Q: The target is Cmr5, a CRISPR type III-B/RAMP module-associated protein from Caloramator, with this sequence: MDKKKLLKEAESMVSFVKRNQYSNFFDHILNLIEIAENSSEDETERKQKFLKLLSLLKDDKNISILGGGKQVKQGLKDFIENHIMVRKYSDYQIANPRLQNLSLTELKYVFGWARRLAGK

The starting binder is a nanobody: QVQLQESGGGLVQAGGSLRLSCAASGNISSFGNTGWYRQAPGKEREFVASIILGVVTLYADSVKGRFTISRDNAKNTVYLQMNSLKPEDTAVYYCAVGPGLRYRDPRFPSYWGQGTQVTVSS

Structure prediction before any mutation:
Amino acid sequence: MDKKKLLKEAESMVSFVKRNQYSNFFDHILNLIEIAENSSEDETERKQKFLKLLSLLKDDKNISILGGGKQVKQGLKDFIENHIMVRKYSDYQIANPRLQNLSLTELKYVFGWARRLAGK
Amino acid sequence: QVQLQESGGGLVQAGGSLRLSCAASGNISSFGNTGWYRQAPGKEREFVASIILGVVTLYADSVKGRFTISRDNAKNTVYLQMNSLKPEDTAVYYCAVGPGLRYRDPRFPSYWGQGTQVTVSS
């Protein structure tokens, strides 16, 4: 795990939140990772379930069940679509080349730091 | 508001099976967590199984491989299929729904059924 590279990715995610004037939504993402980790013992299945959960939140009916205000929910949808770029083909993939090959453990590290750095 | 009513409990011998049902008066697909919890005599209520966003199923370690949660949105009903039952599965079983995605702590669900007794004899 290259923590220096991953911290730079976390800073990029915080920049996304700040330049779009969104609110910190990373707690929701970290909760989805925990759900995925607990749903399977297979690392490939865990990442697939995480990406499936993210993809479901692009749908308004699904994101509306989350806590937080409009700037949390709209920011999370935009982040999934335009920063992570979650896409469905035969399976779920990340189209962002800087994130595409990260393991779920590495993504958890990046999102954990992004939450801390984005603050309140 | 949602009202939940469990059914299908009863007395069964060890190794047997039961299927619990939970009928809801409100739209359960509007909740992020739909799940089953149980409380044995003298114990705290504990997580058994959950469906998150209608697609990801989660189970307590003690029931993995033996219990299956499912949901029928058209019938507004959630099920718990319990196979290979053991005496330690004896409890009152509750269905519950809650906002958000939290499932483990029984303090998270917002609406609860009245419970149905499951008794597993040796």
């Amino acid at each position: 795990m290259d923590k220096k590279k991953l911290l730079k990715e976390a800073e990029s995610m915080v920049s996304f939140v700040k330049r779009n004037q969104y609110s910190n939504f990373f707690d929701h993402i970290l909760n989805l990772i925990e759900i995925a980790e607990n749903s399977s013992e297979d690392e490939t299945e865990r990442k697939q379930k995480f990406l499936k959960l993210l993809s479901l939140l692009k749908d308004d009916k699904n994101i509306s069940i989350l806590g937080g205000g409009k700037q949390v929910k709209q920011g999370l949808k935009d982040f999934i679509e335009n920063h992570i770029m979650v896409r469905k083909y035969s399976d779920y993939q990340i189209a962002n080349p800087r994130l595409q090959n990260l393991s779920l453990t590495e993504l958890k590290y990046v999102f954990g730091w992004a939450r801390r750095l984005a603050g309140k | 508001q949602v009202q939940l009513q469990e059914s299908g409990g009863g007395l069964v011998q060890a190794g047997g099976s039961l299927r619990l049902s939970c009928a809801a008066s409100g739209n359960i697909s509007s909740f992020g967590n739909t799940g089953w919890y149980r409380q044995a005599p003298g114990k705290e209520r504990e997580f058994v199984a959950s469906i998150i966003l209608g697609v990801v199923t989660l189970y307590a370690d003690s029931v993995k491989g033996r219990f299956t949660i499912s949901r029928d949105n058209a019938k507004n009903t959630v099920y718990l299929q319990m196979n290979s039952l053991k005496p330690e599965d004896t409890a009152v079983y509750y269905c519950a729904v809650g906002p958000g995605l939290r499932y483990r702590d029984p303090r998270f669900p917002s609406y609860w059924g009245q419970g149905t007794q499951v008794t597993v004899s040796s």

How does it sit on the target?

A: All structures and binding outcomes here are computed predictions, not measurements. Numbering runs sequentially along each chain, without an antibody scheme.

The nanobody covers a mostly helical surface. Its CDR2 residues Ile52, Leu53, Val55, Val56 and Leu58 rest on a patch that includes target Ile35, Leu53 and Leu56. In CDR3, Leu101 meets target Leu32, Ile35 and Leu66, Tyr103 hydrogen-bonds to target Asn38, and Gly100 shares a backbone hydrogen bond with target Ile65.

Q: Do the binder replacements Ser30Asn and Gly32Leu, in CDR1, improve or worsen binding?

A: They are predicted to improve it, and both enter the baseline, the best design so far. The old residues only graze target Ile65. Now binder Asn30 hydrogen-bonds to target Lys61, and binder Leu32 lies against target Asn62, Ile65 and Leu66, though binder Gly100 loses its backbone bond. Leucine plausibly covers nonpolar surface that glycine cannot, but either replacement could be responsible.

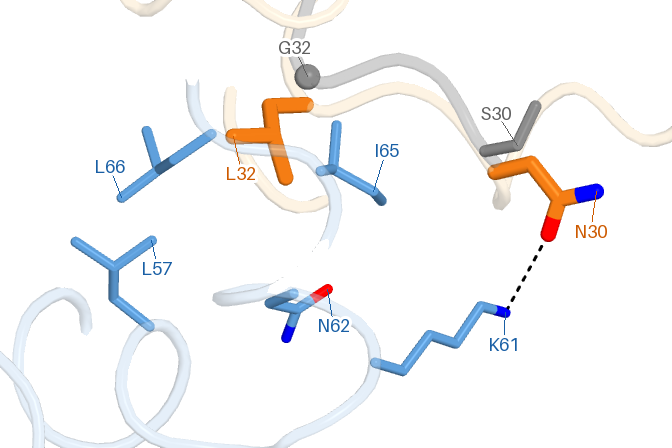
Gly32Leu and Ser30Asn, with old side chains gray, new ones orange, and target residues including Lys61, Ile65 and Leu66 blue. The close-ups each come from a single predicted structure, whose polar contacts are dashed; the description keeps to bonds found in a majority of the models.

Q: For Leu58Val, in CDR2, which way does binding move?

A: Upward, in the prediction, so Val58 joins the baseline. Valine keeps leucine's contacts with target Ile35 and Asn38 but gives up Ser39. The backbone of binder Tyr59 now hydrogen-bonds to target Asn38, and binder Lys64, in the framework, bonds to that residue's backbone. A shorter nonpolar side chain may let this edge settle closer.

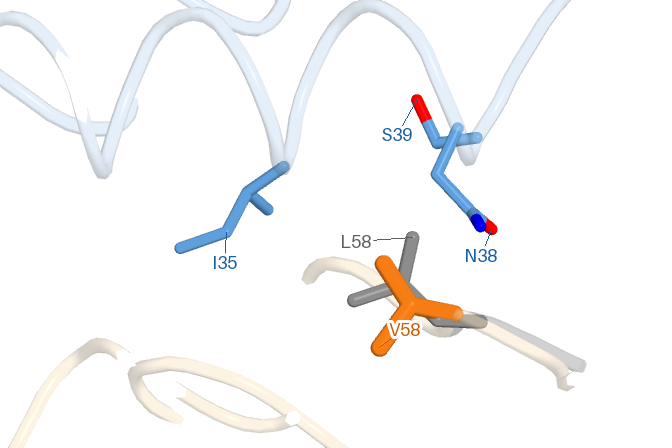
Leu58Val beside target Ile35, Asn38 and Ser39.

Q: Judge Asn30Asp with Tyr103Arg: does binding drop?

A: Yes, predicted binding drops sharply, and the baseline stays. Beforehand, binder Asn30 brushes target Lys61 and Ile65, while binder Tyr103 rests on target Ile35 and hydrogen-bonds to Asn38. The variant cannot be placed reliably, so its contacts are unknown. Trading an aromatic ring for a charge beside nonpolar Ile35 may be costly, but the aspartate could contribute too.

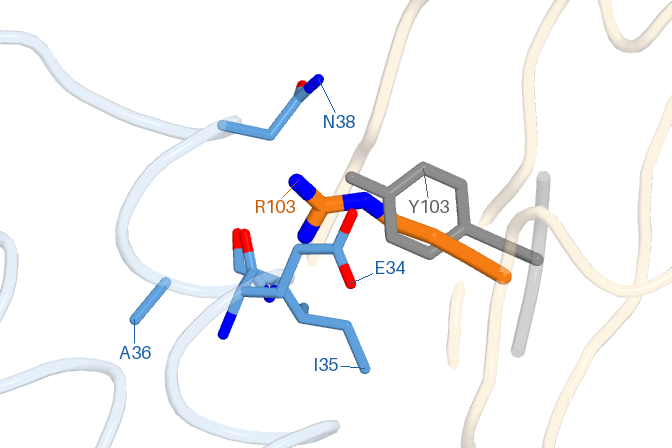
Tyr103Arg, laid onto the earlier design's pose, near target Glu34, Ile35 and Asn38.

Q: Is Val58Asn predicted to be the better binder?

A: No, it is predicted to be far worse. Valine sits against target Ile35 and Asn38, whereas asparagine finds no lasting contact. The pose shifts, and binder Leu32, Val55 and Val56 lose touch with target Asn62, Leu56 and Ile35, respectively. Since asparagine is also small, this spot seems to need nonpolar character as well as compactness. Valine stays.

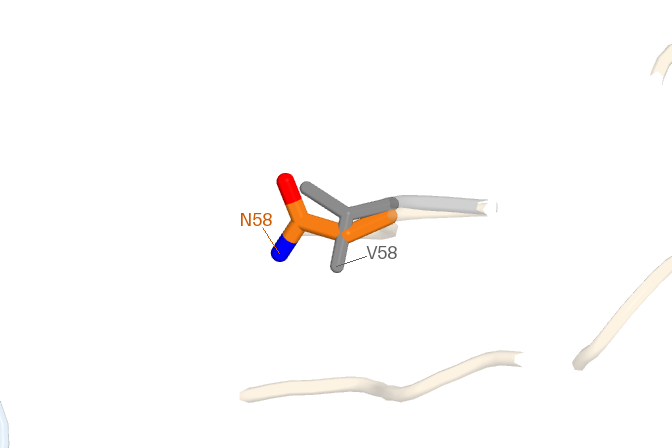
Val58Asn, with the old binder laid onto the new pose and no target residue near enough to draw.

Q: What happens to binding if we go with Val56Ser, in CDR2?

A: It is expected to stay roughly unchanged, and the baseline is kept. Valine contacts target Ile35, Lys49 and Leu53, while serine only skims Ile35 and Leu53. Binder Tyr103 also stops packing against target Asn38. The valine's contacts apparently add little, a reminder that an interface residue can be dispensable.

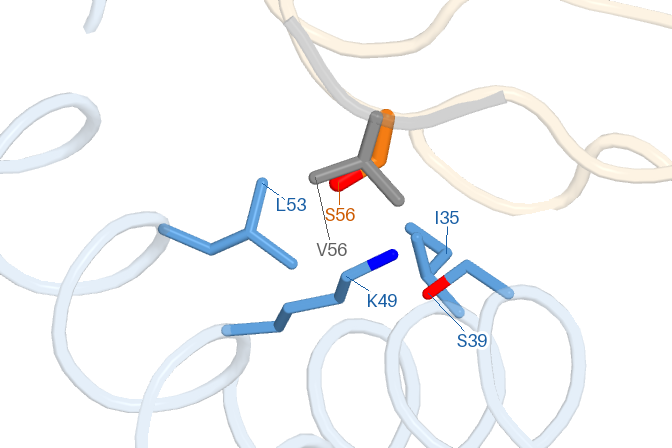
Val56Ser among target Ile35, Ser39, Lys49 and Leu53.

Q: Does Val56Thr weaken or strengthen binding?

A: Neither; modelled binding is steady, so valine remains. Threonine has valine's branched shape with a hydroxyl in place of a methyl. It keeps the contact with target Ile35 and lets go of Lys49 and Leu53. Together with the previous round, this suggests that the position tolerates small polar side chains.

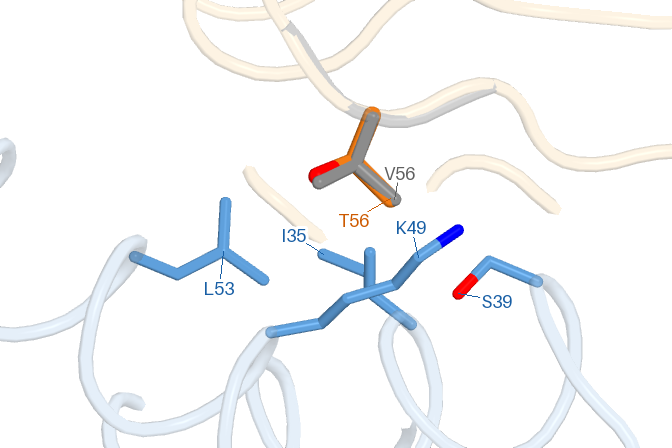
Val56Thr with target Ile35, Ser39, Lys49 and Leu53.

Q: Can you tell me whether Val58Asn with Pro99Lys, in CDR3, improves or worsens binding?

A: It greatly worsens predicted binding, and the pair is dropped. Binder Asn58 hydrogen-bonds to the backbone of target Ile35 in place of valine's packing. Target Asn38 loses its bonds to binder Tyr59 and Lys64 and its packing with Tyr103. Binder Lys99 contacts target Ile65 as proline does. Val58Asn is the likely cause, since it is so damaging alone.

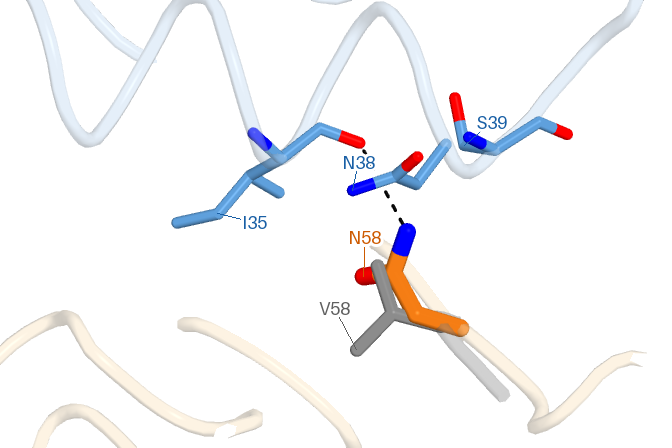
Val58Asn beside target Ile35, Asn38 and Ser39.

Q: For Asn30Trp with Leu32Ile, what is the direction of any change?

A: Downward: computed binding deteriorates, so neither is kept. Tryptophan leans on target Lys61, which asparagine only brushes, and binder Leu53 gains target Leu57. Isoleucine retains target Ile65 and Leu66 but misses Asn62. Its branching nearer the backbone may fit less well, or tryptophan may be too bulky; this round cannot separate them.

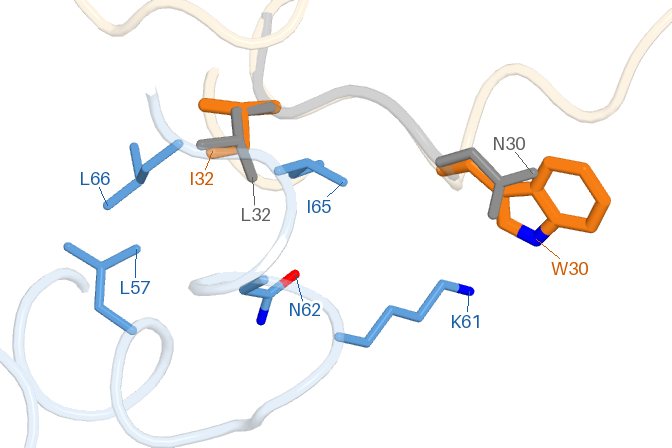
Leu32Ile and Asn30Trp near target Lys61, Asn62, Ile65 and Leu66.

Q: Take Asn30Glu with Val58Leu: does binding drop?

A: Yes, it is predicted to drop, and the baseline stands. Glutamate keeps only asparagine's faint contact with target Ile65. Leucine regains target Ser39, but target Asn38 again loses its bonds to binder Tyr59 and Lys64 and its packing with Tyr103. That fits the earlier advantage of valine over leucine, although glutamate may share the blame.

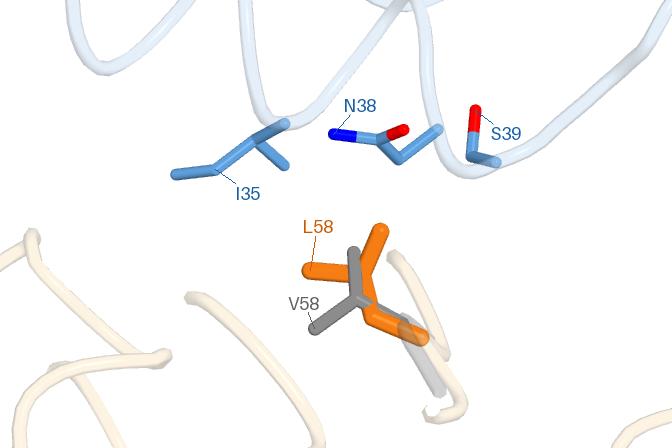
Val58Leu next to target Ile35, Asn38 and Ser39.

Q: Is the variant with Pro99Lys and Pro109Met, both in CDR3, predicted to bind better?

A: Yes, it is predicted better, and both replacements join the baseline. The contacts do not explain why. Binder residue 99 rests on target Ile65 either way, residue 109 has no persistent target contact in either form, and Tyr103 loses its packing against target Asn38. Removing prolines might relax the loop's backbone, but that is conjecture.

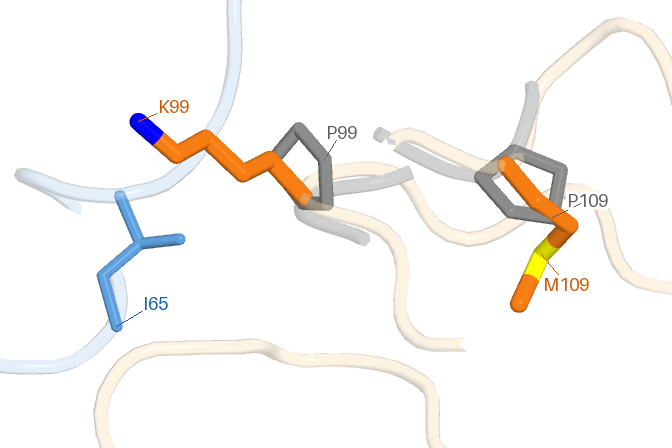
Pro99Lys and Pro109Met, shown with target Ile65.

Q: What happens with Ile52Leu in CDR2 and Leu101Lys in CDR3?

A: Predicted binding gets much weaker, so both are discarded. In the baseline, binder Ile52 touches target Ile35, and binder Leu101 nestles among target His28, Asn31, Leu32 and Leu66. No dependable pose emerges for the variant. Burying lysine's charge among leucines is a plausible cause, though Ile52Leu is not examined alone.

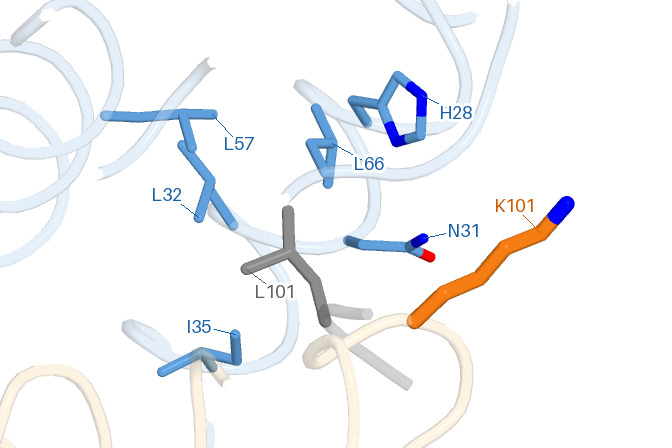
Leu101Lys, laid onto the earlier design's pose, amid target His28, Asn31, Leu32, Ile35 and Leu66.

Q: Do Ser29Asn in CDR1 and Pro106Val in CDR3 weaken or strengthen binding?

A: Neither; the prediction is steady and the baseline unchanged. Serine grazes target Ile65, and asparagine grazes both it and Lys61. Binder residue 106 makes no lasting target contact as proline or valine. Both seem too peripheral for these changes to matter.

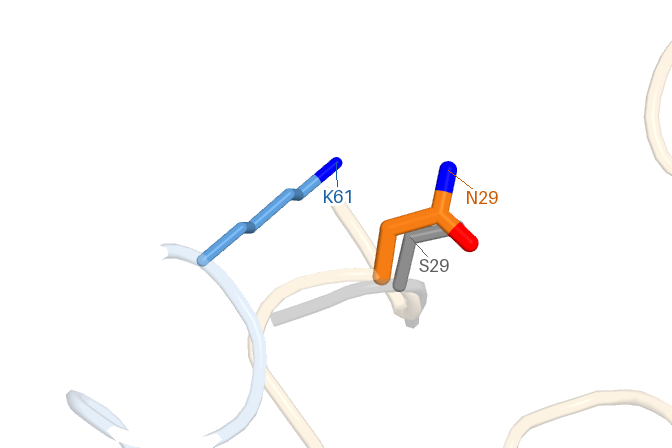
Ser29Asn near target Lys61.

Q: Does Phe31Gly with Leu32Glu, in CDR1, improve or worsen binding?

A: It worsens modelled binding and is not adopted. Binder Leu32 fits against target Asn62, Ile65 and Leu66, but glutamate hardly reaches Ile65. Binder residue 31 touches only lightly before and after. Some contacts return elsewhere, including binder Gly100's backbone bond to target Ile65, without making up the loss. A charge probably suits this nonpolar patch poorly, and glycine may also loosen the loop.

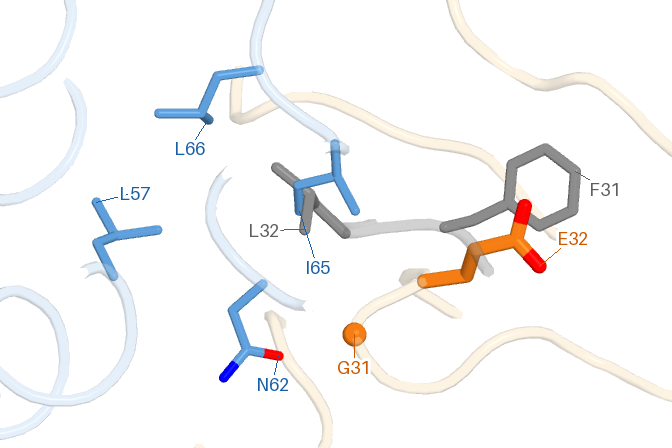
Leu32Glu and Phe31Gly beside target Leu57, Asn62, Ile65 and Leu66.

Q: For Asn30Arg alone, which way does binding go?

A: There is no predicted change in either direction, so asparagine stays. In the current baseline it merely brushes target Ile65, and arginine does the same. Tolerance of such a different side chain suggests that this position contributes little here.

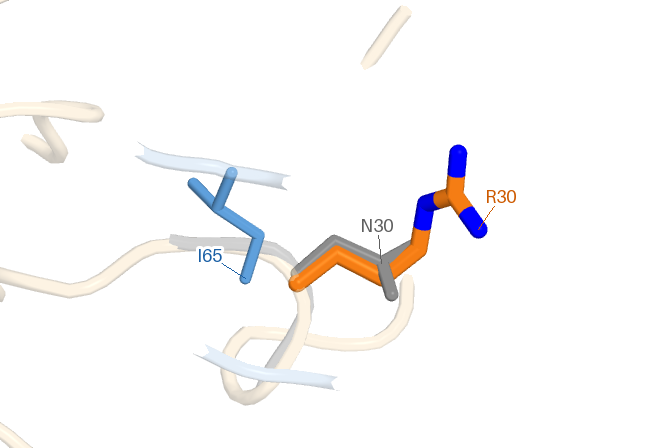
Asn30Arg near target Ile65.

Q: Judge Ile52Phe with Thr57Glu, in CDR2: does binding drop?

A: No, it is predicted to hold steady, and the baseline remains. Phenylalanine rests on target Ile35 as isoleucine does, and binder residue 57 still skims target Ser39. Target Asn38 loses its hydrogen bonds to binder Tyr59 and Lys64 but bonds to Tyr103, while binder Val56 and Val58 gain target Lys49 and Ser39, respectively. These gains and losses may cancel.

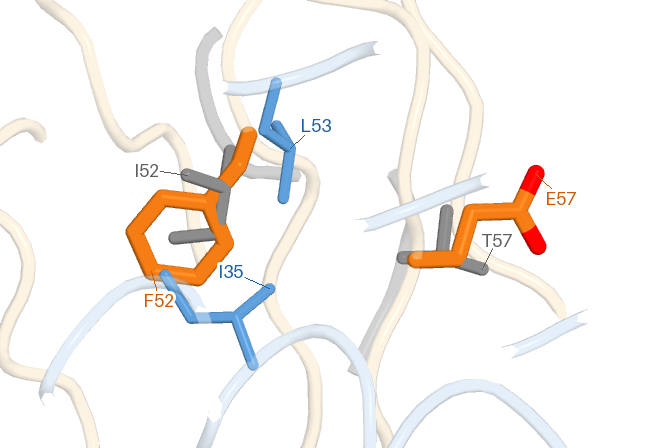
Ile52Phe and Thr57Glu with target Ile35 and Leu53.

Q: Is Ser29Asn with Arg104Lys predicted to be the better binder?

A: No, it is predicted comparable, and neither is carried forward. Binder residue 29 still only grazes target Ile65. In CDR3, lysine preserves arginine's salt bridge with target Glu34, so either positive side chain appears to serve.

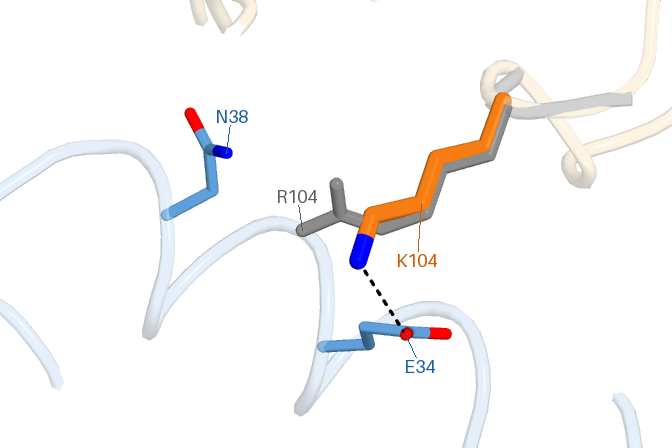
Arg104Lys beside target Glu34 and Asn38.

Q: Which design comes out best overall?

A: The baseline carrying Ser30Asn, Gly32Leu, Leu58Val, Pro99Lys and Pro109Met. It is predicted to bind far better than the start, with a confidently modelled interface. Its sequence is: QVQLQESGGGLVQAGGSLRLSCAASGNISNFLNTGWYRQAPGKEREFVASIILGVVTVYADSVKGRFTISRDNAKNTVYLQMNSLKPEDTAVYYCAVGKGLRYRDPRFMSYWGQGTQVTVSS

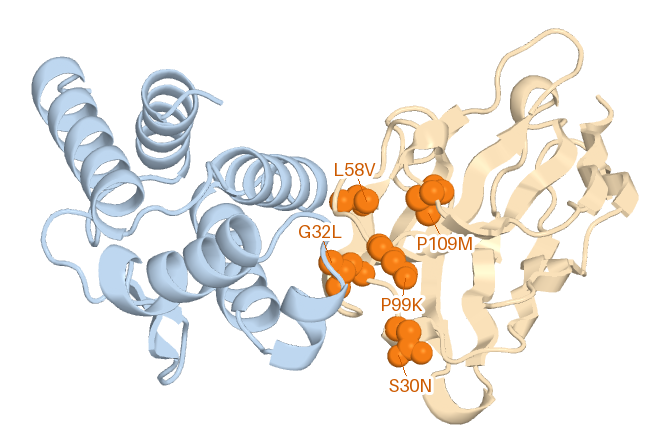
The whole final complex, with the target pale blue, the binder pale orange and side chains that differ from the start as orange spheres.

Q: What does this target want from a binder?

A: The predictions favor nonpolar coverage of its exposed leucines and isoleucines. The clearest case is binder position 58, against target Ile35 and Asn38, where compact valine beats both leucine and asparagine. They also favor leucine at binder position 32, against target Ile65 and Leu66, and at 101, against target Leu32 and Leu66, plus tyrosine at binder 103 over target Ile35, although that evidence comes from paired replacements. Binder Lys99 and Met109 are favored together, for unclear reasons.

Binder Leu53 and Val55 cover target Leu56 but are never varied. Elsewhere on the binder, position 52 accepts isoleucine or phenylalanine, 56 accepts small polar residues, and 104 pairs with target Glu34 as arginine or lysine. Hydrogen bonds to target Asn38 accompany favored designs, though the partner can vary.

The predictions argue most directly against asparagine at binder position 58. More tentatively, they argue against charges at binder positions 32, 101 and 103, where the target offers mostly nonpolar surface.